# Shaping a minibinder against an addiction module antitoxin

The target is an addiction module antitoxin from Alphaproteobacteria, or possibly one domain of it. Its binding site combines an N-terminal stretch with helices bearing aromatic, aliphatic and acidic side chains.

Target sequence: MAITLENYDSAEHFTDPAAQDELIRDAIEQGDAGYLAHAIGIVLRANGMTKAQSDTGMKRQALYRAFSQAGNPTLDTFLKALKSAGLEITIKHATAA

Starting minibinder, 91 residues: SEAEKEIKSLVKILEDEKAVKKMSRKELKRVINDLLDAIEELLKERGLEESAKVFKEDIAPILSAFLMFVMTNKKAFKEFRFEEILEKYSQ

Predicted starting complex, target first:
């Protein structure tokens, strides 16, 4: 089966956890909050919006807006979305250059 | 065109499994991003400046991450066809 890019921004392409990991890694490396919100939105859609709504307590439209390129979710919303997506945050001090 | 030549060269590199296996993750990401930059330039050469901006800002970051997954996942690598990217963006 050939993988196509005609619907590239579709969550269909990120159902594999390894693809999700690459997406989030790239978003974090970029350091752009909008991109990270968008990347999380893709993962939530790939895992199922019904699950995301249940886990976060948010309506579908609110999730779409919060986790878009233009979105600016609250920290609480962000943490609930990560938990719903099965993602964990690990914080460490940066290594010296 | 120069962009088309660069795209073909970079795709050839990414399709060469032996060459890709020798690349570090950082080198591979650079090649992928060079390809996406060349696609943006192709759109500009064709007078499609607004499309080039949308590609650069909205499409390329997600596509870069997807291609990293493809290039680092054996099954995805074997199934993926770069021709479909070229058909979509190069006419």
């Amino acid at each position: 089966m050939a993988i196509t890019l005609e619907n590239y921004d579709s969550a269909e392409h990120f159902t594999d956890p390894a693809a999700q990991d690459e997406l989030i890694r790239d978003a974090i490396e970029q350091g752009d909050a909008g991109y990270l919100a968008h990347a999380i939105g893709i993962v939530l859609r790939a895992n199922g919006m019904t699950k995301a709504q249940s886990d976060t307590g948010m309506k579908r439209q609110a999730l779409y807006r919060a986790f878009s390129q233009a979105g600016n979710p609250t920290l609480d919303t962000f943490l609930k979305a990560l938990k719903s997506a099965g993602l964990e945050i690990t914080i460490k001090h940066a290594t010296a250059a | 065109s120069e962009a088309e030549k660069e795209i073909k060269s970079l795709v050839k590199i990414l399709e060469d499994e032996k060459a890709v296996k020798k690349m570090s993750r950082k080198e591979l990401k650079r090649v992928i991003n060079d390809l996406l930059d060349a696609i943006e330039e192709l759109l500009k050469e064709r007078g499609l400046e607004e499309s080039a901006k949308v590609f650069k800002e909205d499409i390329a970051p997600i596509l870069s991450a997807f291609l990293m997954f493809v290039m680092t996942n054996k099954k995805a690598f074997k199934e993926f066809r770069f021709e479909e990217i070229l058909e979509k963006y190069s006419q």

None of these binders has been made or tested; all structures and binding effects are predictions. Each mutant is compared with the parent sequence, meaning the best design so far, and only improvements are carried forward.

## The charged edge and the aromatic patch

The R25E+F80M mutant falls far short of the parent sequence in predicted binding. R25, in binder helix 3, forms a salt bridge with target E22 but also lies against the like-charged target R25. F80, in a binder loop, rests on target I3. The mutant cannot be placed reliably, so neither mutation can be singled out.

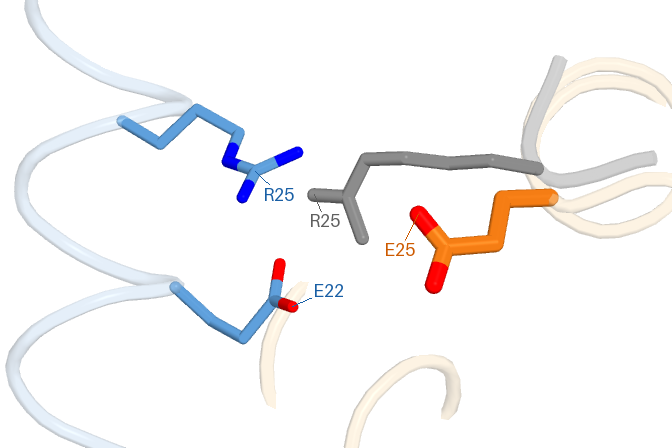
R25E overlaid on the earlier pose near target E22 and R25, with the old side chain gray, the new one orange and target residues blue. In every panel, a dashed line is a polar contact in that particular model; only those that persist from model to model count as bonds in the text.

The predicted consequence of K29R+E84Y is weaker binding. Binder K29, in helix 3, pairs with target D26, while E84, in helix 6, touches target T4. Arginine keeps the positive charge and tyrosine replaces an acid with a ring, but without a dependable pose the cause remains open.

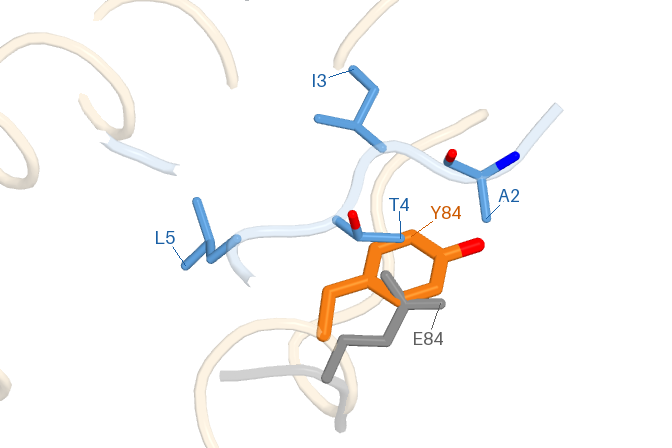
E84Y overlaid on the earlier pose near target A2, I3, T4 and L5.

Modeling suggests that with K29R+E79V the binder loses much of its affinity. E79, in binder helix 5, only grazes target M1 and A2, and the mutant's placement is again uncertain. Both K29R mutants fare poorly, but each carries a second mutation that could be responsible.

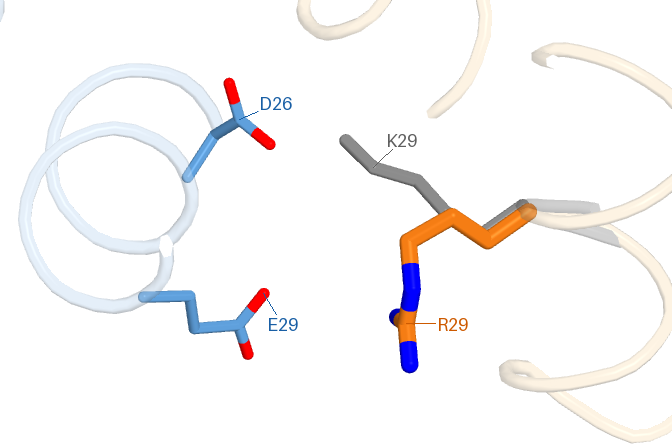
K29R overlaid on the earlier pose near target D26 and E29.

R25E+F66N is predicted to underperform the parent sequence badly. F66, in binder helix 4, nestles among target I3, Y8, H13 and F14. No trustworthy pose emerges, though a small, polar asparagine would plausibly cover this largely aromatic patch poorly.

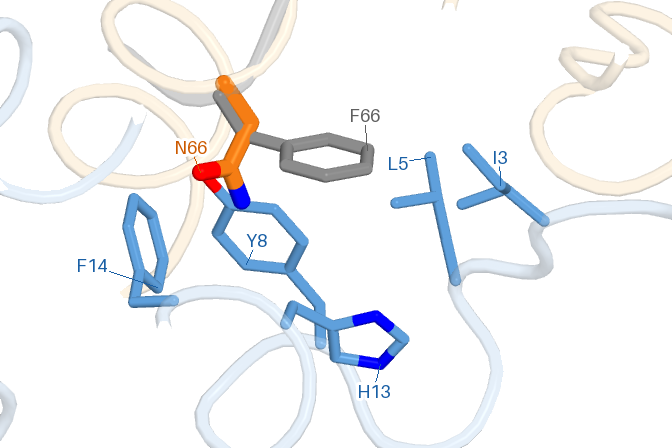
F66N overlaid on the earlier pose near target I3, L5, Y8, H13 and F14.

## Helix 4 and its neighbors

The computed effect of I85L is stronger binding. I85, in binder helix 6, just brushes target L5, and leucine makes no lasting target contact. The binder shifts, however, bringing its Y89 against target Y8 while its P61 stops packing against target Y35. The benefit is probably indirect, perhaps from altered packing within the binder. I85L joins the parent sequence.

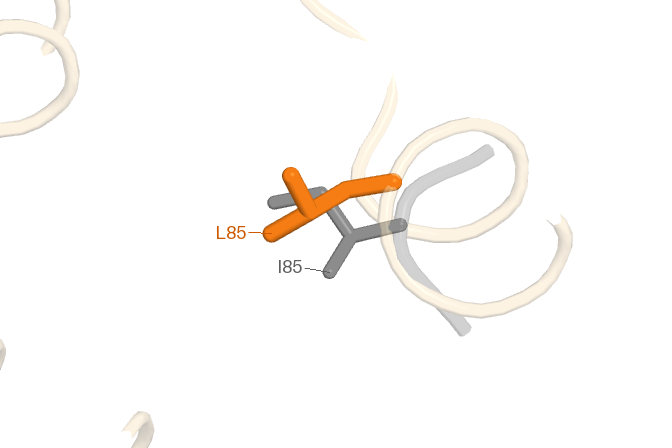
I85L with the old binder overlaid on the new pose and no target residue near enough to draw.

With I62P+F66Y, modeling indicates that the binder gains affinity. In helix 4, I62 touches target F14, Y35, H38 and I42, whereas proline sits against target S10 and I42. Tyrosine keeps the ring's contacts with target H13 and F14. Binder P61 also regains target Y35, and binder M68 meets target E22. Proline's rigid ring may help seat the helix, although this pair alone cannot assign credit. Both mutations are kept.

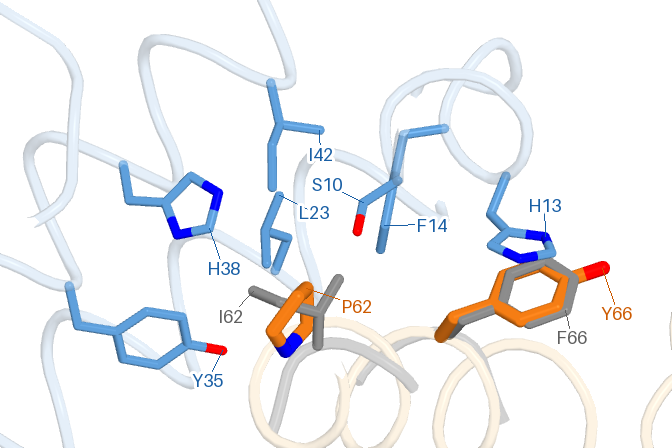
I62P+F66Y among target S10, H13, F14, L23, Y35, H38 and I42.

The K29E+Y66Q mutant trails the parent sequence by a wide margin in predicted binding. It has no reliable pose, but two causes are plausible: glutamate puts a negative charge where lysine pairs with target D26, and glutamine removes the ring lying against target H13 and F14.

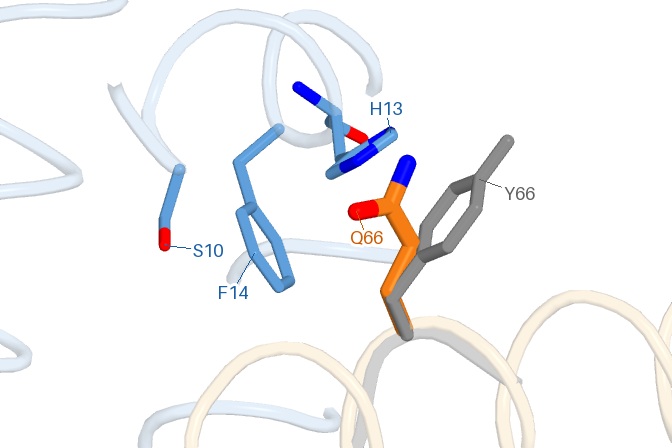
Y66Q overlaid on the earlier pose near target S10, H13 and F14.

The expected result of R25D is essentially unchanged binding. Aspartate makes no persistent target contact, and binder Y89 loses target I3. Removing arginine gives up attraction to target E22 but also relieves repulsion from target R25, and these effects may cancel. The parent sequence keeps arginine.

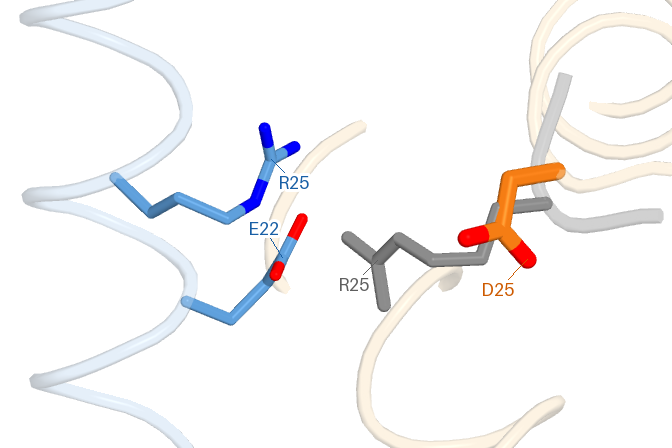
R25D near target E22 and R25.

Upon S64R+Y89F, the modeled binder gains affinity. S64, in helix 4, has no regular partner, whereas arginine forms a salt bridge with target D26 and leans on target Q30. In helix 6, Y89 touches target I3 and hydrogen-bonds to target Y8; phenylalanine instead packs against target L5 and Y8. Binder R25 and K29 both add salt bridges to target E29. Charge matching and nonpolar packing may each contribute, and both mutations are carried forward.

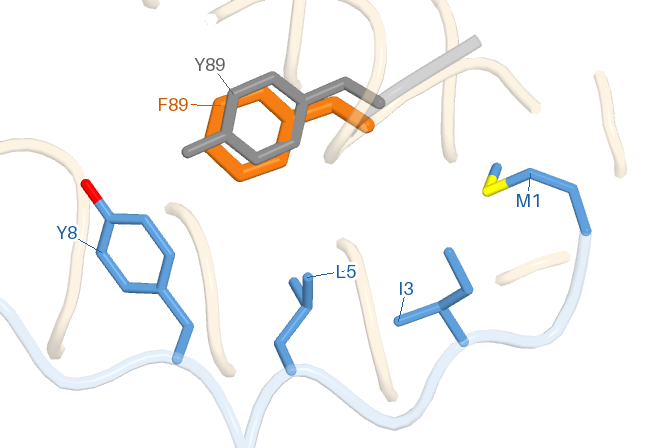
Y89F near target M1, I3, L5 and Y8.

## The ring-shaped side chains of helix 4

The P61V mutant's predicted binding is far below that of the parent sequence. Valine still touches target Y35, but the backbone hydrogen bond to that residue disappears, and binder A65 loses target E22. Proline may hold the backbone in the shape that this bond requires.

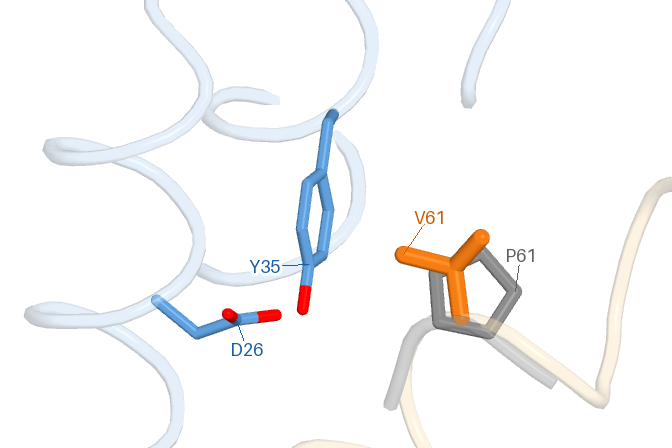
P61V near target D26 and Y35.

The modeled consequence of P62S is greatly weakened binding. Serine hydrogen-bonds to target S10 but gives up proline's packing against target S10 and I42. Binder A65 also loses target E22, and binder F89 loses target Y8. The new polar bond apparently cannot replace a snug nonpolar fit.

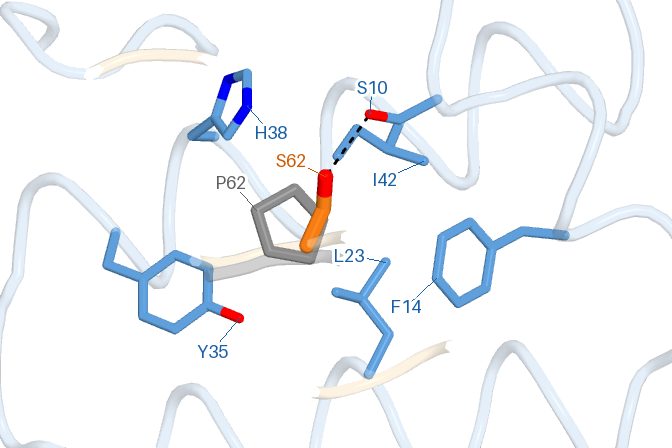
P62S among target S10, F14, L23, Y35, H38 and I42.

Modeling suggests that after Y66F the binder retains its affinity. Either ring lies against target H13 and F14, although binder F89 loses target Y8. The hydroxyl seems dispensable, which points to proline as the likelier source of the gain from I62P+F66Y. Tyrosine stays in the parent sequence.

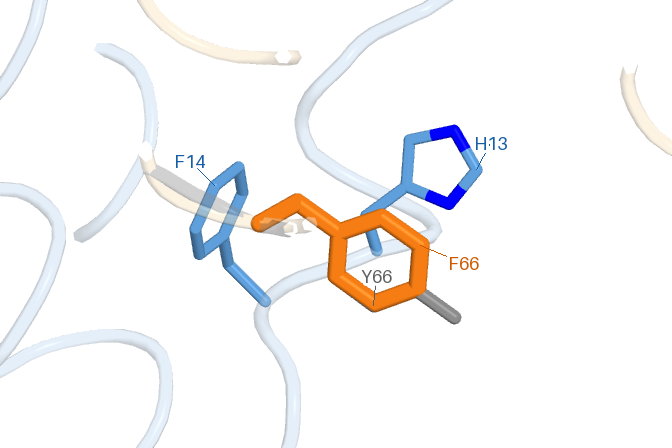
Y66F beside target H13 and F14.

The P62A mutant is predicted to bind far less well than the parent sequence. Alanine only skims target S10, F14, L23, Y35 and I42. Being small and nonpolar seems insufficient here, as a methyl group supplies neither proline's packing surface nor its backbone constraint.

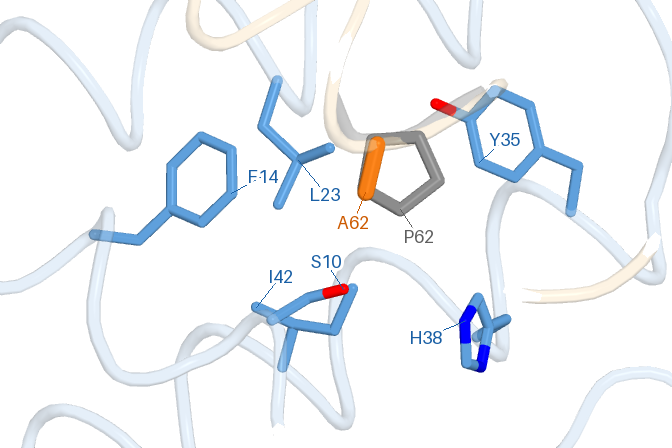
P62A among target S10, F14, L23, Y35, H38 and I42.

## The acidic face and its surroundings

The predicted effect of R64E+K88R is much weaker binding. Glutamate turns the salt bridge with target D26 into a meeting of like charges, and binder R25 loses its contacts with target R25 and E29. In helix 6, R88 preserves lysine's packing against target Y8 and its salt bridge with target E12, so the charge reversal is the likelier cause.

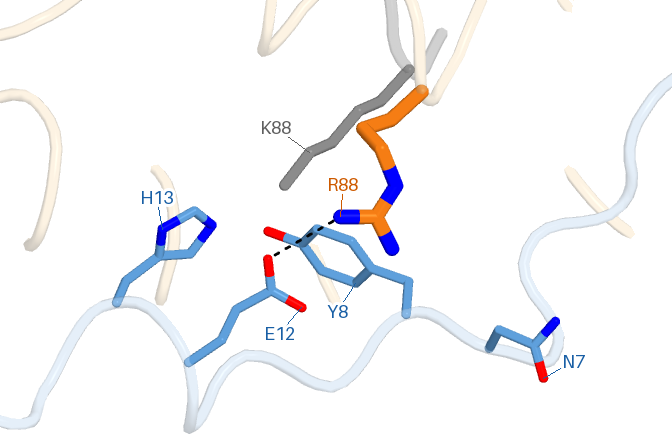
K88R near target N7, Y8, E12 and H13.

With P62F+A65S, the binder suffers a large loss of computed affinity. Phenylalanine leaves target S10 and spreads across L23, Y35, H38, A39 and I42. Binder A65 fits against target E22, L23 and D26, while serine touches target F14 and L23 and hydrogen-bonds to D26. These contacts do not explain the loss, though the missing proline constraint or a poorly accommodated hydroxyl might.

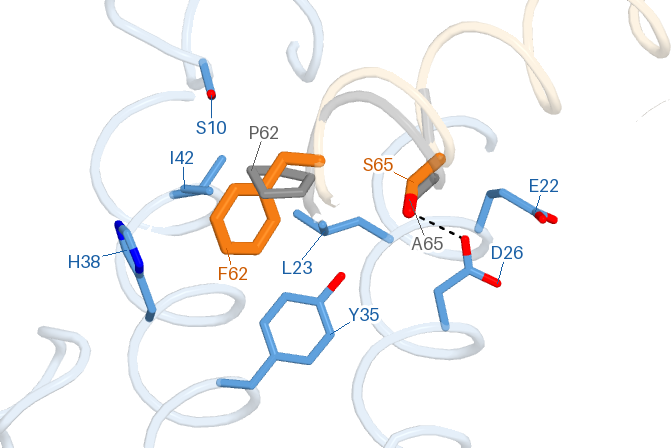
P62F+A65S among target S10, E22, L23, D26, Y35, H38 and I42.

The A65I mutant underperforms the parent sequence in modeled binding. Isoleucine meets the same target residues, E22, L23 and D26, but binder R25 parts from target E22 and R25. The branched side chain may crowd a close approach that suits alanine.

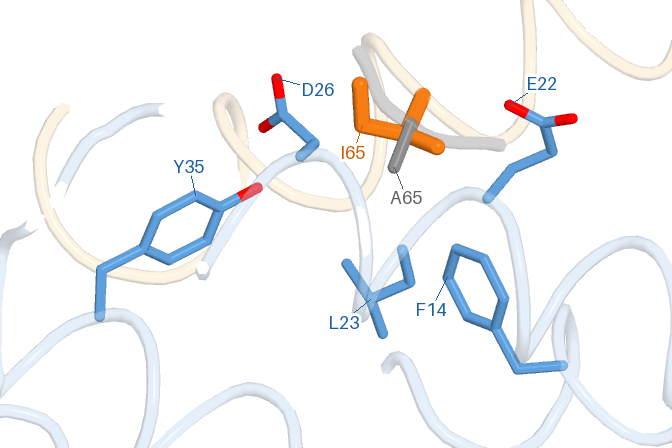
A65I among target F14, E22, L23, D26 and Y35.

The expected consequence of Y66H+F89R is weakened binding. Histidine stays against target H13 and F14, but arginine abandons phenylalanine's contacts with target L5 and Y8. New contacts from binder I7 and R46 to target M1, and from binder F55 to target L5, apparently do not compensate. Lost nonpolar packing is a plausible cause, though histidine may contribute.

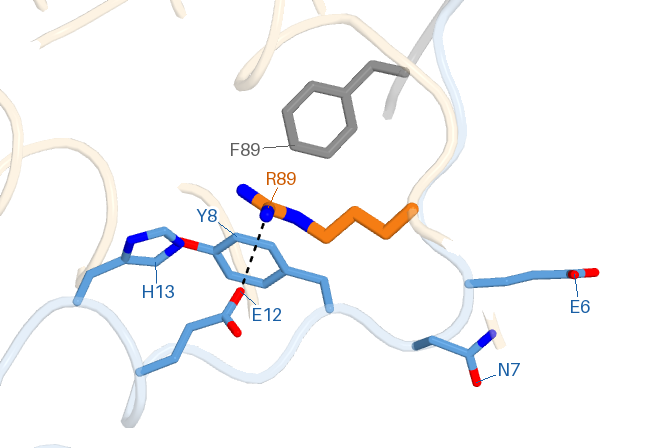
F89R near target E6, N7, Y8, E12 and H13, with the old binder overlaid on the new pose.

Modeling indicates that with F69L the binder loses a great deal of affinity. F69, in helix 4, spans target D16, A18, A19 and E22, while leucine reaches only A19. Binder M68 and R25 also lose packing contacts, although binder V54 gains one with target L5. This surface seems to need the breadth of a flat ring.

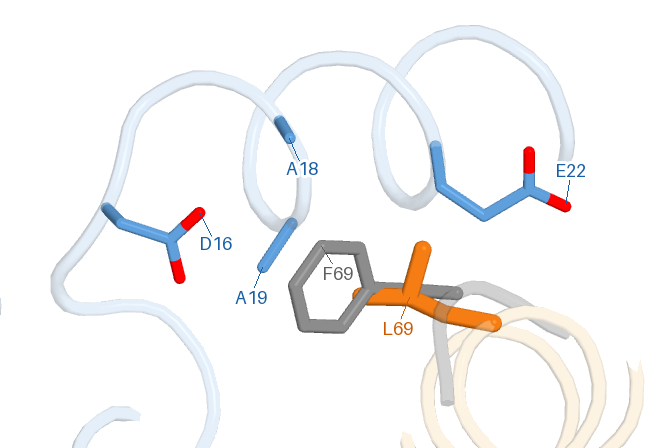
F69L near target D16, A18, A19 and E22.

The E57M+R64Y mutant falls behind the parent sequence in predicted binding. Either side chain at binder position 57, in helix 4, scarcely reaches target Q69. Tyrosine rests on target D26 without arginine's salt bridge or its contact with target Q30. Binder P62 picks up target H38, but binder R25 and K29 lose their bridges to target E29 and D26, respectively. A thinner charge network probably accounts for the decline.

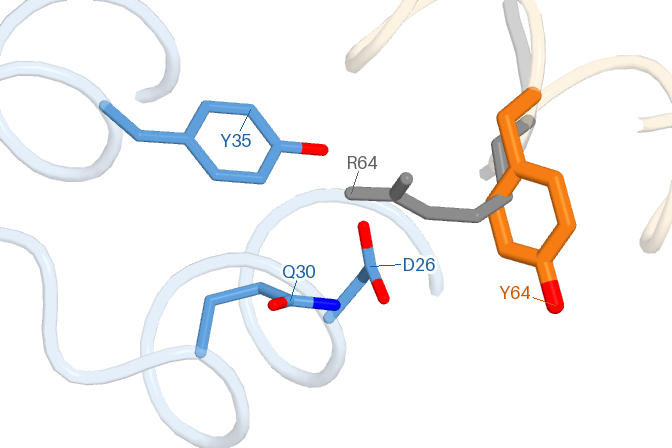
R64Y near target D26, Q30 and Y35.

## The interface as a whole

The best design of the series carries I62P+S64R+F66Y+I85L+Y89F. Its predicted binding is far better than that of the starting design, and its interface is modeled with confidence.

Final sequence: SEAEKEIKSLVKILEDEKAVKKMSRKELKRVINDLLDAIEELLKERGLEESAKVFKEDIAPPLRAYLMFVMTNKKAFKEFRFEELLEKFSQ

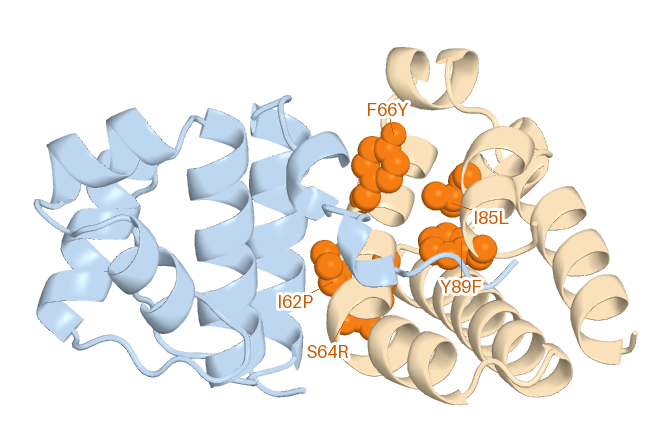
The final complex, with the target pale blue, the binder pale orange and side chains that differ from the start as orange spheres.

The predictions favor an interface carried by binder helix 4. Proline suits position 61, against target Y35, and position 62, against target S10 and I42. Position 65 prefers a small alanine. Tyrosine and phenylalanine serve about equally at 66, beside target H13 and F14, while 69 calls for the broad ring of phenylalanine.

Around this core, the models favor positive charges at binder positions 29 and 64, facing the acidic patch around target D26, and phenylalanine at 89 against target L5 and Y8, although this evidence comes from paired mutations. Leucine at binder position 85 appears to help indirectly, and position 25 tolerates aspartate. The predictions argue against replacing either proline, adding bulk at 65, removing the rings at 66, 69 or 89, and placing acidic side chains opposite target D26.